# Nanobody design against ribosomal protein bS6

The target is small ribosomal subunit protein bS6 from unclassified Nitrospinota.

Target sequence: MRPYESIFVLKPDLDEKKVDGQIEKVKEFIEKNGGKVITLEKWGKKKLAYIVKKNRFGIYVFIHFESEPALISNLQRNYKLNEDIIRYMTVLYKESAKKAAPEERASSGLQNAEGVTEAEDDMIEGAL

Starting nanobody, numbered sequentially: QVQLVESGGGLVQPGGRLRLSCAASGFNIHRSLIQWYRQSPGTERELVAAIAWSVGMPDYGDSVKGRFTISRDNAKTTVYLEMNSLKPEDTATYYCSASTAEGTYWGRGTQVTVSS

Predicted complex (target, then binder):
């Protein structure tokens, strides 16, 4: 089991019930495939830097979970095939990120060297 | 207390480059969407670039794609906007913004002027 973080972006015109339904579908997919959801946060509707699949806004959902690496390819495919998900990305979680504290120097060795993502597929689906 | 402090603005000739920095503190930057907006006098703010910190997912407006690069420095809790091939149309005040589950926060801005 390895820790992952994922963001998926939903169409802005979904009502609250549909948003919650989509979130539940993602949670169930992860859990039924041997993963464990640690944290899920709704960040709400945000403006997009460009029009993505005819949308100028998207509803951002953050999820932190643990799973076997093999789940990640299937999750990314599940996202790609979902008409209500307009953007997504999943990466290996690393404890190298600092909290937003000014002038605080992180340990420079291991954290910086391991900042590279382990994405298997094109991680910029729906990007420019 | 949440703080976003922009720096790196200035006067540059067309075709030049600048690197903007946004130093963040007082919130969990790992759980945030960081955005760069710009605004010229008499206009609405324009979203030019964004990055979801945790996954490093970048996003660019059409007017800056291929010329601007957004990135993050995990060690310094800082987001950068590398601006290349600058044009007079890029003249604006550039603002850093952070969106979290708790709300949206704004920096004070840094001026970029591109003039021949």
């Amino acid at each position: 089991m390895r820790p992952y973080e994922s963001i998926f972006v939903l169409k802005p015109d979904l009502d609250e019930k549909k948003v919650d339904g989509q979130i539940e579908k993602v949670k169930e997919f992860i859990e039924k495939n041997g993963g464990k959801v640690i944290t899920l946060e709704k960040w709400g509707k945000k403006k997009l830097a460009y029009i993505v699949k005819k949308n100028r806004f998207g509803i951002y959902v953050f999820i932190h979970f643990e799973s076997e690496p093999a789940l990640i390819s299937n999750l990314q495919r599940n996202y790609k095939l979902n008409e209500d998900i307009i953007r997504y990305m999943t990466v290996l979680y690393k404890e190298s990120a600092k909290k937003a504290a000014p002038e605080e120097r992180a340990s420079s060795g291991l954290q910086n060297a391991e900042g590279v993502t382990e994405a298997e597929d094109d991680m910029i689906e729906g990007a420019l | 207390q949440v703080q976003l402090v922009e720096s790196g603005g200035g006067l540059v000739q067309p075709g030049g480059r600048l690197r903007l920095s946004c130093a963040a503190s007082g919130f969990n930057i790992h759980r945030s969407l960081i955005q760069w907006y710009r605004q010229s006098p008499g206009t609405e703010r324009e979203l030019v670039a964004a990055i979801a910190w945790s996954v490093g997912m970048p996003d660019y407006g059409d007017s800056v794609k291929g010329r601007f690069t957004i990135s993050r420095d995990n060690a310094k809790t800082t987001v950068y906007l590398e601006m290349n091939s600058l044009k007079p149309e890029d003249t604006a005040t550039y603002y850093c913004s952070a969106s979290t589950a708790e709300g949206t926060y704004w920096g004070r801005g840094t001026q970029v002027t591109v003039s021949s």

All structures and effects on binding described here are computed, not measured.

## The CDRs and the target's charged side chains

Trial 1 makes three changes to the nanobody: S to A at position 54 in CDR2, and E to Y at 102 and T to D at 104 in CDR3. Predicted affinity increases, and this becomes the reference. Where T104 only grazed target K46, D104 forms a salt bridge with it. Position 54 remains in light contact and 102 has no steady partner, while nanobody Q35 loses its hydrogen bond to the target K47 backbone. The charge pair is the likeliest benefit, although it is not isolated here.

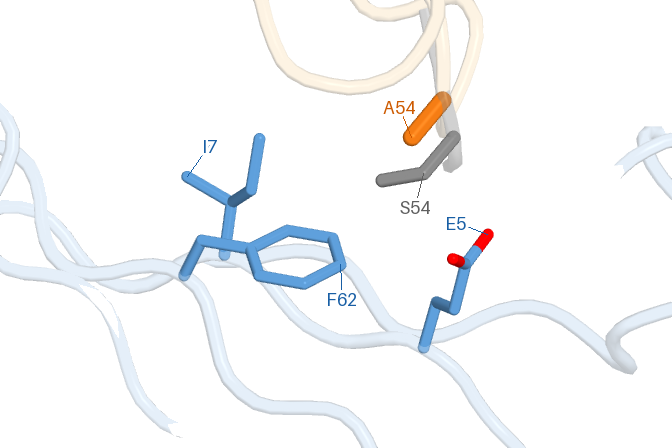
S to A at position 54 near target E5, I7 and F62, with the old side chain gray, the new one orange and target residues blue. Only one of the repeated predictions is pictured each time, with dashes for its possible hydrogen bonds; the text counts only contacts that most of the models share.

Trial 2 changes R to G at position 31 in CDR1, and predicted affinity decreases. Arginine lay against target T39, E41 and F62 and paired its charge with E41. Glycine, with no side chain, merely brushes target E41 and W43. The nanobody also shifts and loses its D104 salt bridge, so the cost may extend beyond this position. R31 stays.

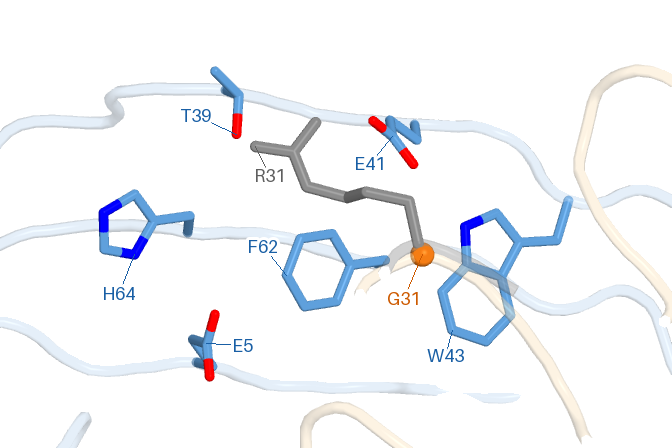
R to G at position 31, with target E5, T39, E41, W43, F62 and H64.

Trial 3, I to V at position 29 in CDR1, gives a large increase in predicted affinity and a new reference. The residue's own contacts don't explain it: isoleucine hardly reached target A100, and valine has no steady partner. The pose moves and Q35 regains its bond to the target K47 backbone, so the smaller residue may act indirectly, by changing how the loop sits.

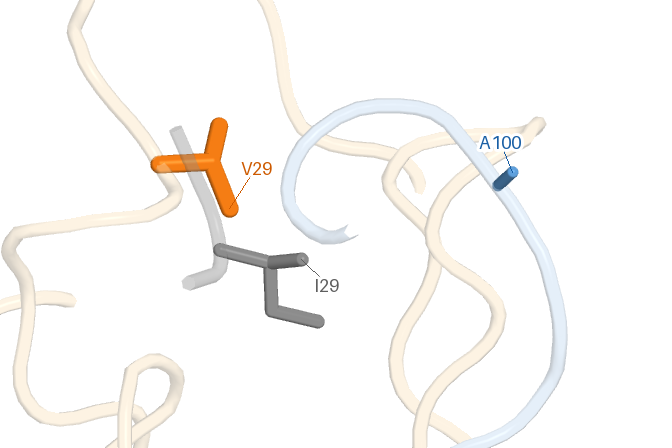
I to V at position 29, with target A100.

## CDR2 and the target's strands

Trial 4 changes A to L at position 52 and G to F at 56. Predicted affinity decreases, and neither is kept. L52 packs against target I7, W43 and Y60, where alanine only skimmed I7, and F56 finds a new partner in target A106. More contact is evidently not enough. Either larger side chain could be responsible for the accompanying shift in pose.

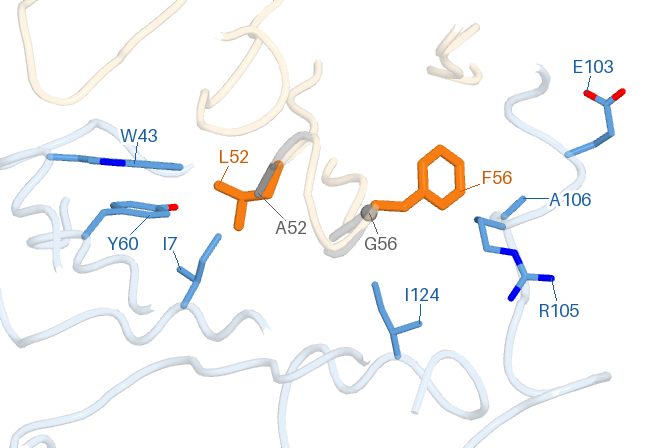
G to F at position 56 and A to L at 52, with target residues including I7, W43, Y60 and A106.

Trial 5 combines I to V at position 51, M to D at 57 and D to T at 104. The decrease in predicted affinity is large, so the reference stands. M57 rested on target R87 and M89. Aspartate still touches M89 and forms a salt bridge with R87, but brings its negative charge near target E125. Meanwhile, T104 offers target K46 only a hydrogen bond in place of a salt bridge, and position 51 has no steady contact either way. Repulsion and the lost K46 charge pair could both contribute.

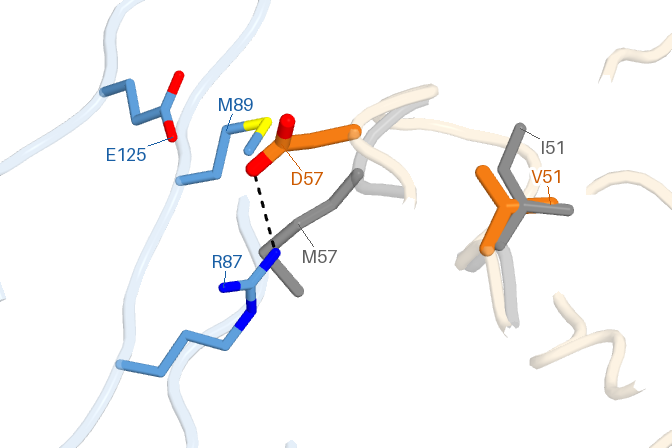
M to D at position 57 and I to V at 51, with the old binder laid onto the new pose near target R87, M89 and E125.

## Around target E5, R87 and E41

In trial 6, H to N at position 30 in CDR1 sharply decreases predicted affinity. Histidine both packs against target E5 and hydrogen bonds to it. Asparagine can also donate hydrogen bonds, but here it loses E5 and just grazes target F62. The ring's reach and shape seem to matter, and H30 is retained.

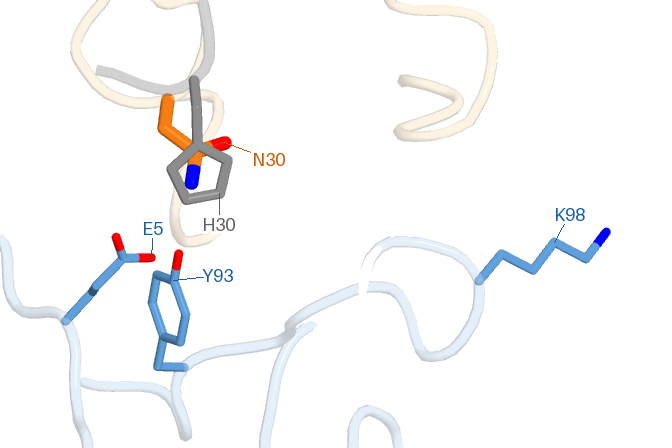
H to N at position 30, with target E5, Y93 and K98.

Trial 7 changes P to I at position 58 in CDR2. Predicted affinity increases, making this the reference. Proline had little contact with target R87, whereas I58 hydrogen bonds to it through the backbone, and nanobody V55 now also packs against target E5. Proline restricts backbone geometry and lacks an amide hydrogen, so replacing it may let this segment settle better.

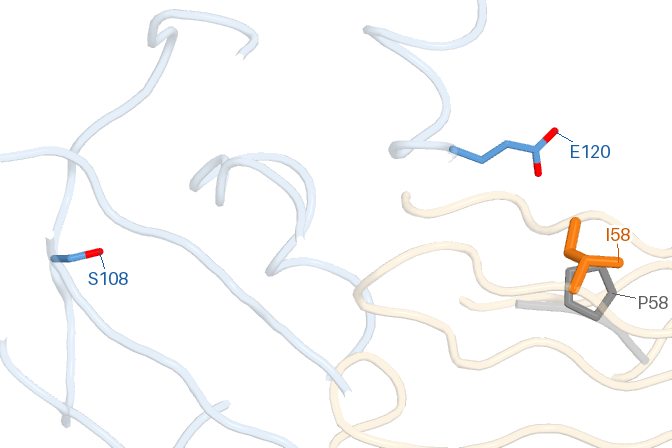
P to I at position 58, with target S108 and E120.

Trial 8 pairs A to V at position 52 with A to R at 101 in CDR3. Predicted affinity increases again, and both are carried forward. V52 packs into the hydrophobic patch of target I7, W43 and Y60, which alanine scarcely reached. R101 keeps alanine's contact with target E41 and adds a salt bridge. Nanobody M57 also gains contact with target I7. Both changes make chemical sense, but their contributions cannot be separated.

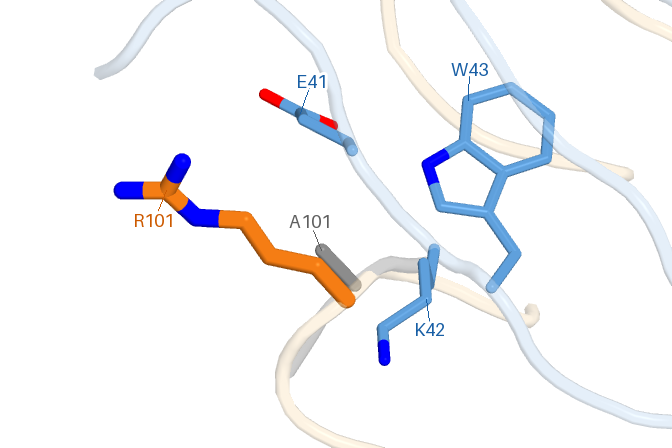
A to R at position 101, with target E41, K42 and W43.

## Target K46 and the patch at W43

With D to G at position 104 in trial 9, predicted affinity decreases. The salt bridge to target K46 disappears, and glycine makes no steady contact. This single change supports the reading of trials 1 and 5 that an acid is useful opposite this lysine. D104 stays.

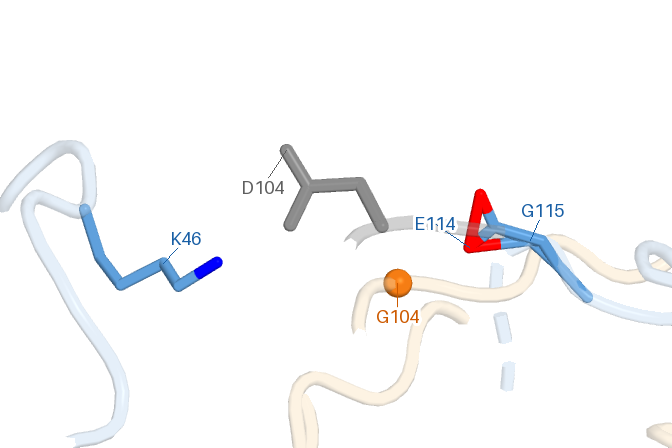
D to G at position 104, with target K46, E114 and G115.

Trial 10 changes V to L at position 52 and I to Q at 58. Predicted affinity decreases steeply, and both are dropped. Leucine touches the same target residues as valine, while Q58 loses the backbone bond to target R87. Nanobody L33 also comes away from target W43, and V55 from target E5 and S6. Leucine may crowd the patch, since both designs containing it lose ground, but it is never tested alone.

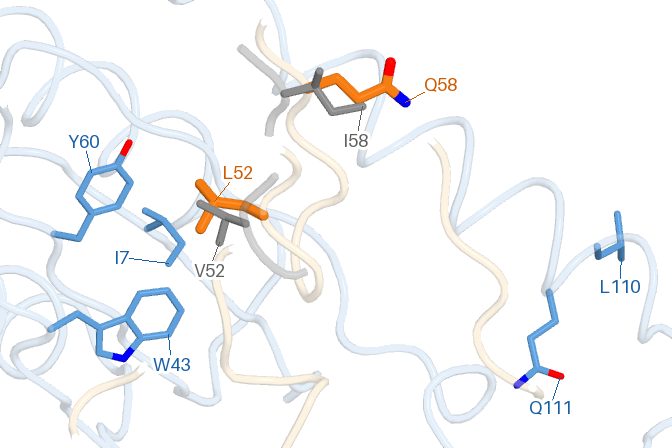
V to L at position 52 and I to Q at 58, with target I7, W43, Y60, L110 and Q111.

## The target's C-terminal stretch

Trial 11, N to G at position 28 in CDR1, leaves predicted affinity essentially unchanged, and the reference keeps N28. Asparagine only brushed target A101 and R105, and glycine has no steady partner. Those glancing contacts appear to contribute little.

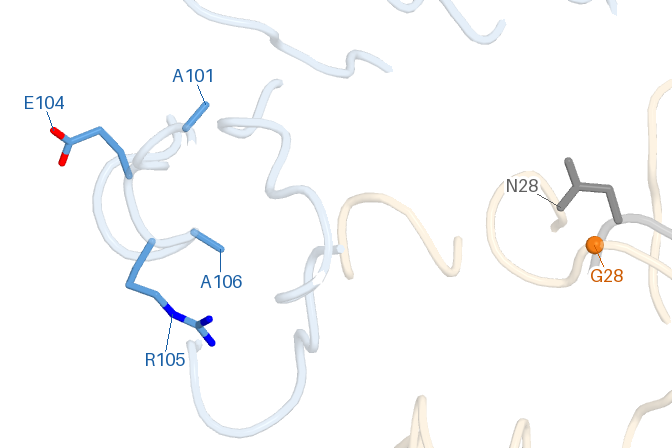
N to G at position 28, with target A101, E104, R105 and A106.

Trial 12 changes G to R at position 56. Predicted affinity holds about level, so the change is not adopted. Like glycine, arginine lightly touches target M89, and it also grazes target D121. Nanobody R72 gains a salt bridge to D121, while V55 loses target S6. The new charge pair may be weak or offset by that loss.

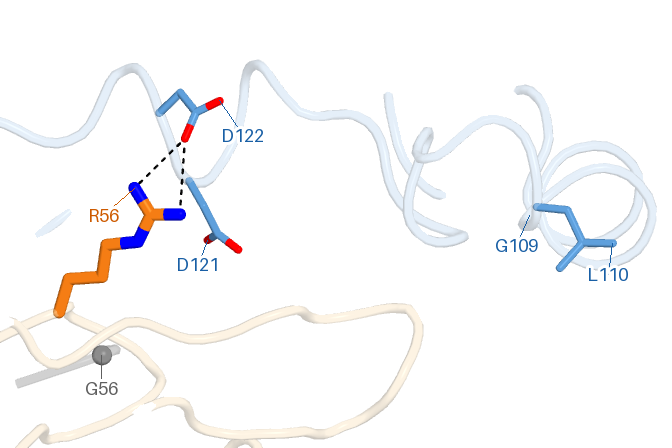
G to R at position 56, with target G109, L110, D121 and D122.

## CDR1 and CDR2 at the hydrophobic face

Trial 13 changes L to F at position 33 and V to F at 55. A large decrease in predicted affinity follows, and the reference is unchanged. F55 adds target F62 to valine's contacts, but F33 keeps only target W43 and K46, losing Y60. Nanobody V52 also loses target Y60, M57 loses target I7, and Q35 loses its hydrogen bond. One or both rings may be too bulky for the surfaces to fit closely.

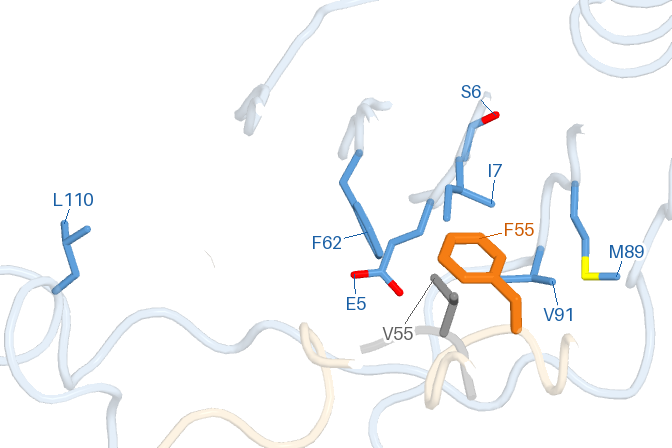
V to F at position 55, with target residues including E5, S6, I7, F62, M89 and V91.

Trial 14 changes N to Y at position 28, L to I at 33 and A to N at 54. Predicted affinity decreases, and none is kept. Y28 packs against target A101 and N54 against target E5 and F62, firming up light contacts. However, I33 loses target K46, and the same Q35, V52 and M57 contacts vanish as in trial 13. Both trials replace L33, which suggests, without proving, that leucine's shape helps seat its neighbors.

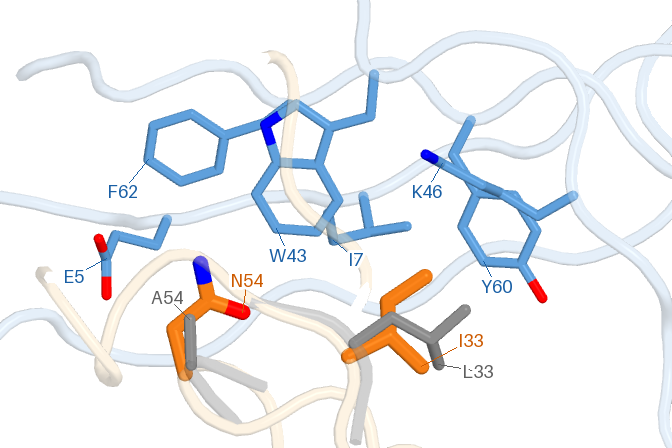
A to N at position 54 and L to I at 33, with the old binder laid onto the new pose near target E5, I7, W43, K46, Y60 and F62.

In trial 15, I to V at position 58 makes no appreciable difference to predicted affinity, and I58 stays. Valine preserves the backbone hydrogen bond to target R87, so isoleucine's extra carbon seems unimportant.

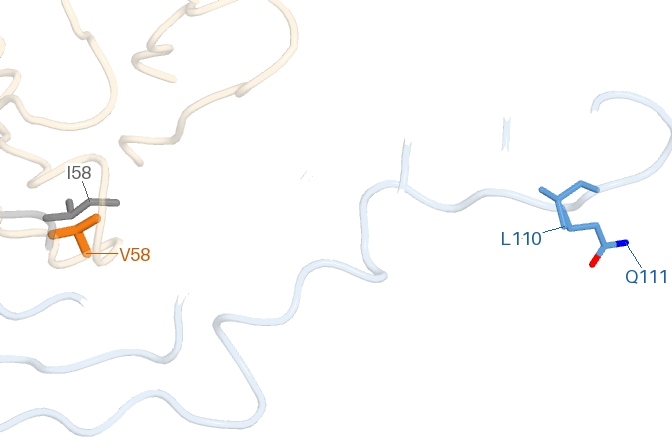
I to V at position 58, with target L110 and Q111.

## The whole interface

The best design is the reference from trial 8, with a confidently modelled interface and much higher predicted affinity than the start. It carries V29, V52, A54, I58, R101, Y102 and D104.

Final nanobody: QVQLVESGGGLVQPGGRLRLSCAASGFNVHRSLIQWYRQSPGTERELVAAIVWAVGMIDYGDSVKGRFTISRDNAKTTVYLEMNSLKPEDTATYYCSASTRYGDYWGRGTQVTVSS

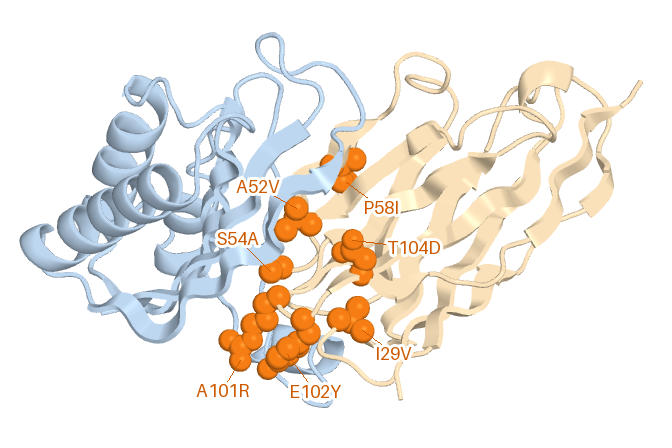
The final complex, with the target pale blue, the nanobody pale orange and side chains that differ from the start as orange spheres.

The predictions favor medium-sized hydrophobic side chains against the target's strands: nanobody L33 and V52 around target W43 and Y60, and V55 and M57 around target I7 and M89. Framework L47 extends the packing to target K47, L48 and A49.

Around that core, they favor matched polar partners: nanobody H30 for target E5, R31 and R101 for target E41, and D104 for target K46. Nanobody D59 pairs with target R87 and Q35 bonds to the target K47 backbone, though neither is varied. Isoleucine or valine at 58 supports the backbone bond to R87, and valine is preferred over isoleucine at 29, probably indirectly.

The clearest things to avoid are asparagine at 30 and glycine at 31 or 104. Leucine at 52, replacements for L33, phenylalanine at 55 and aspartate at 57 are also suspect, though tested only in combinations. Extra contacts with the target's C-terminal stretch bring no predicted gain in these trials.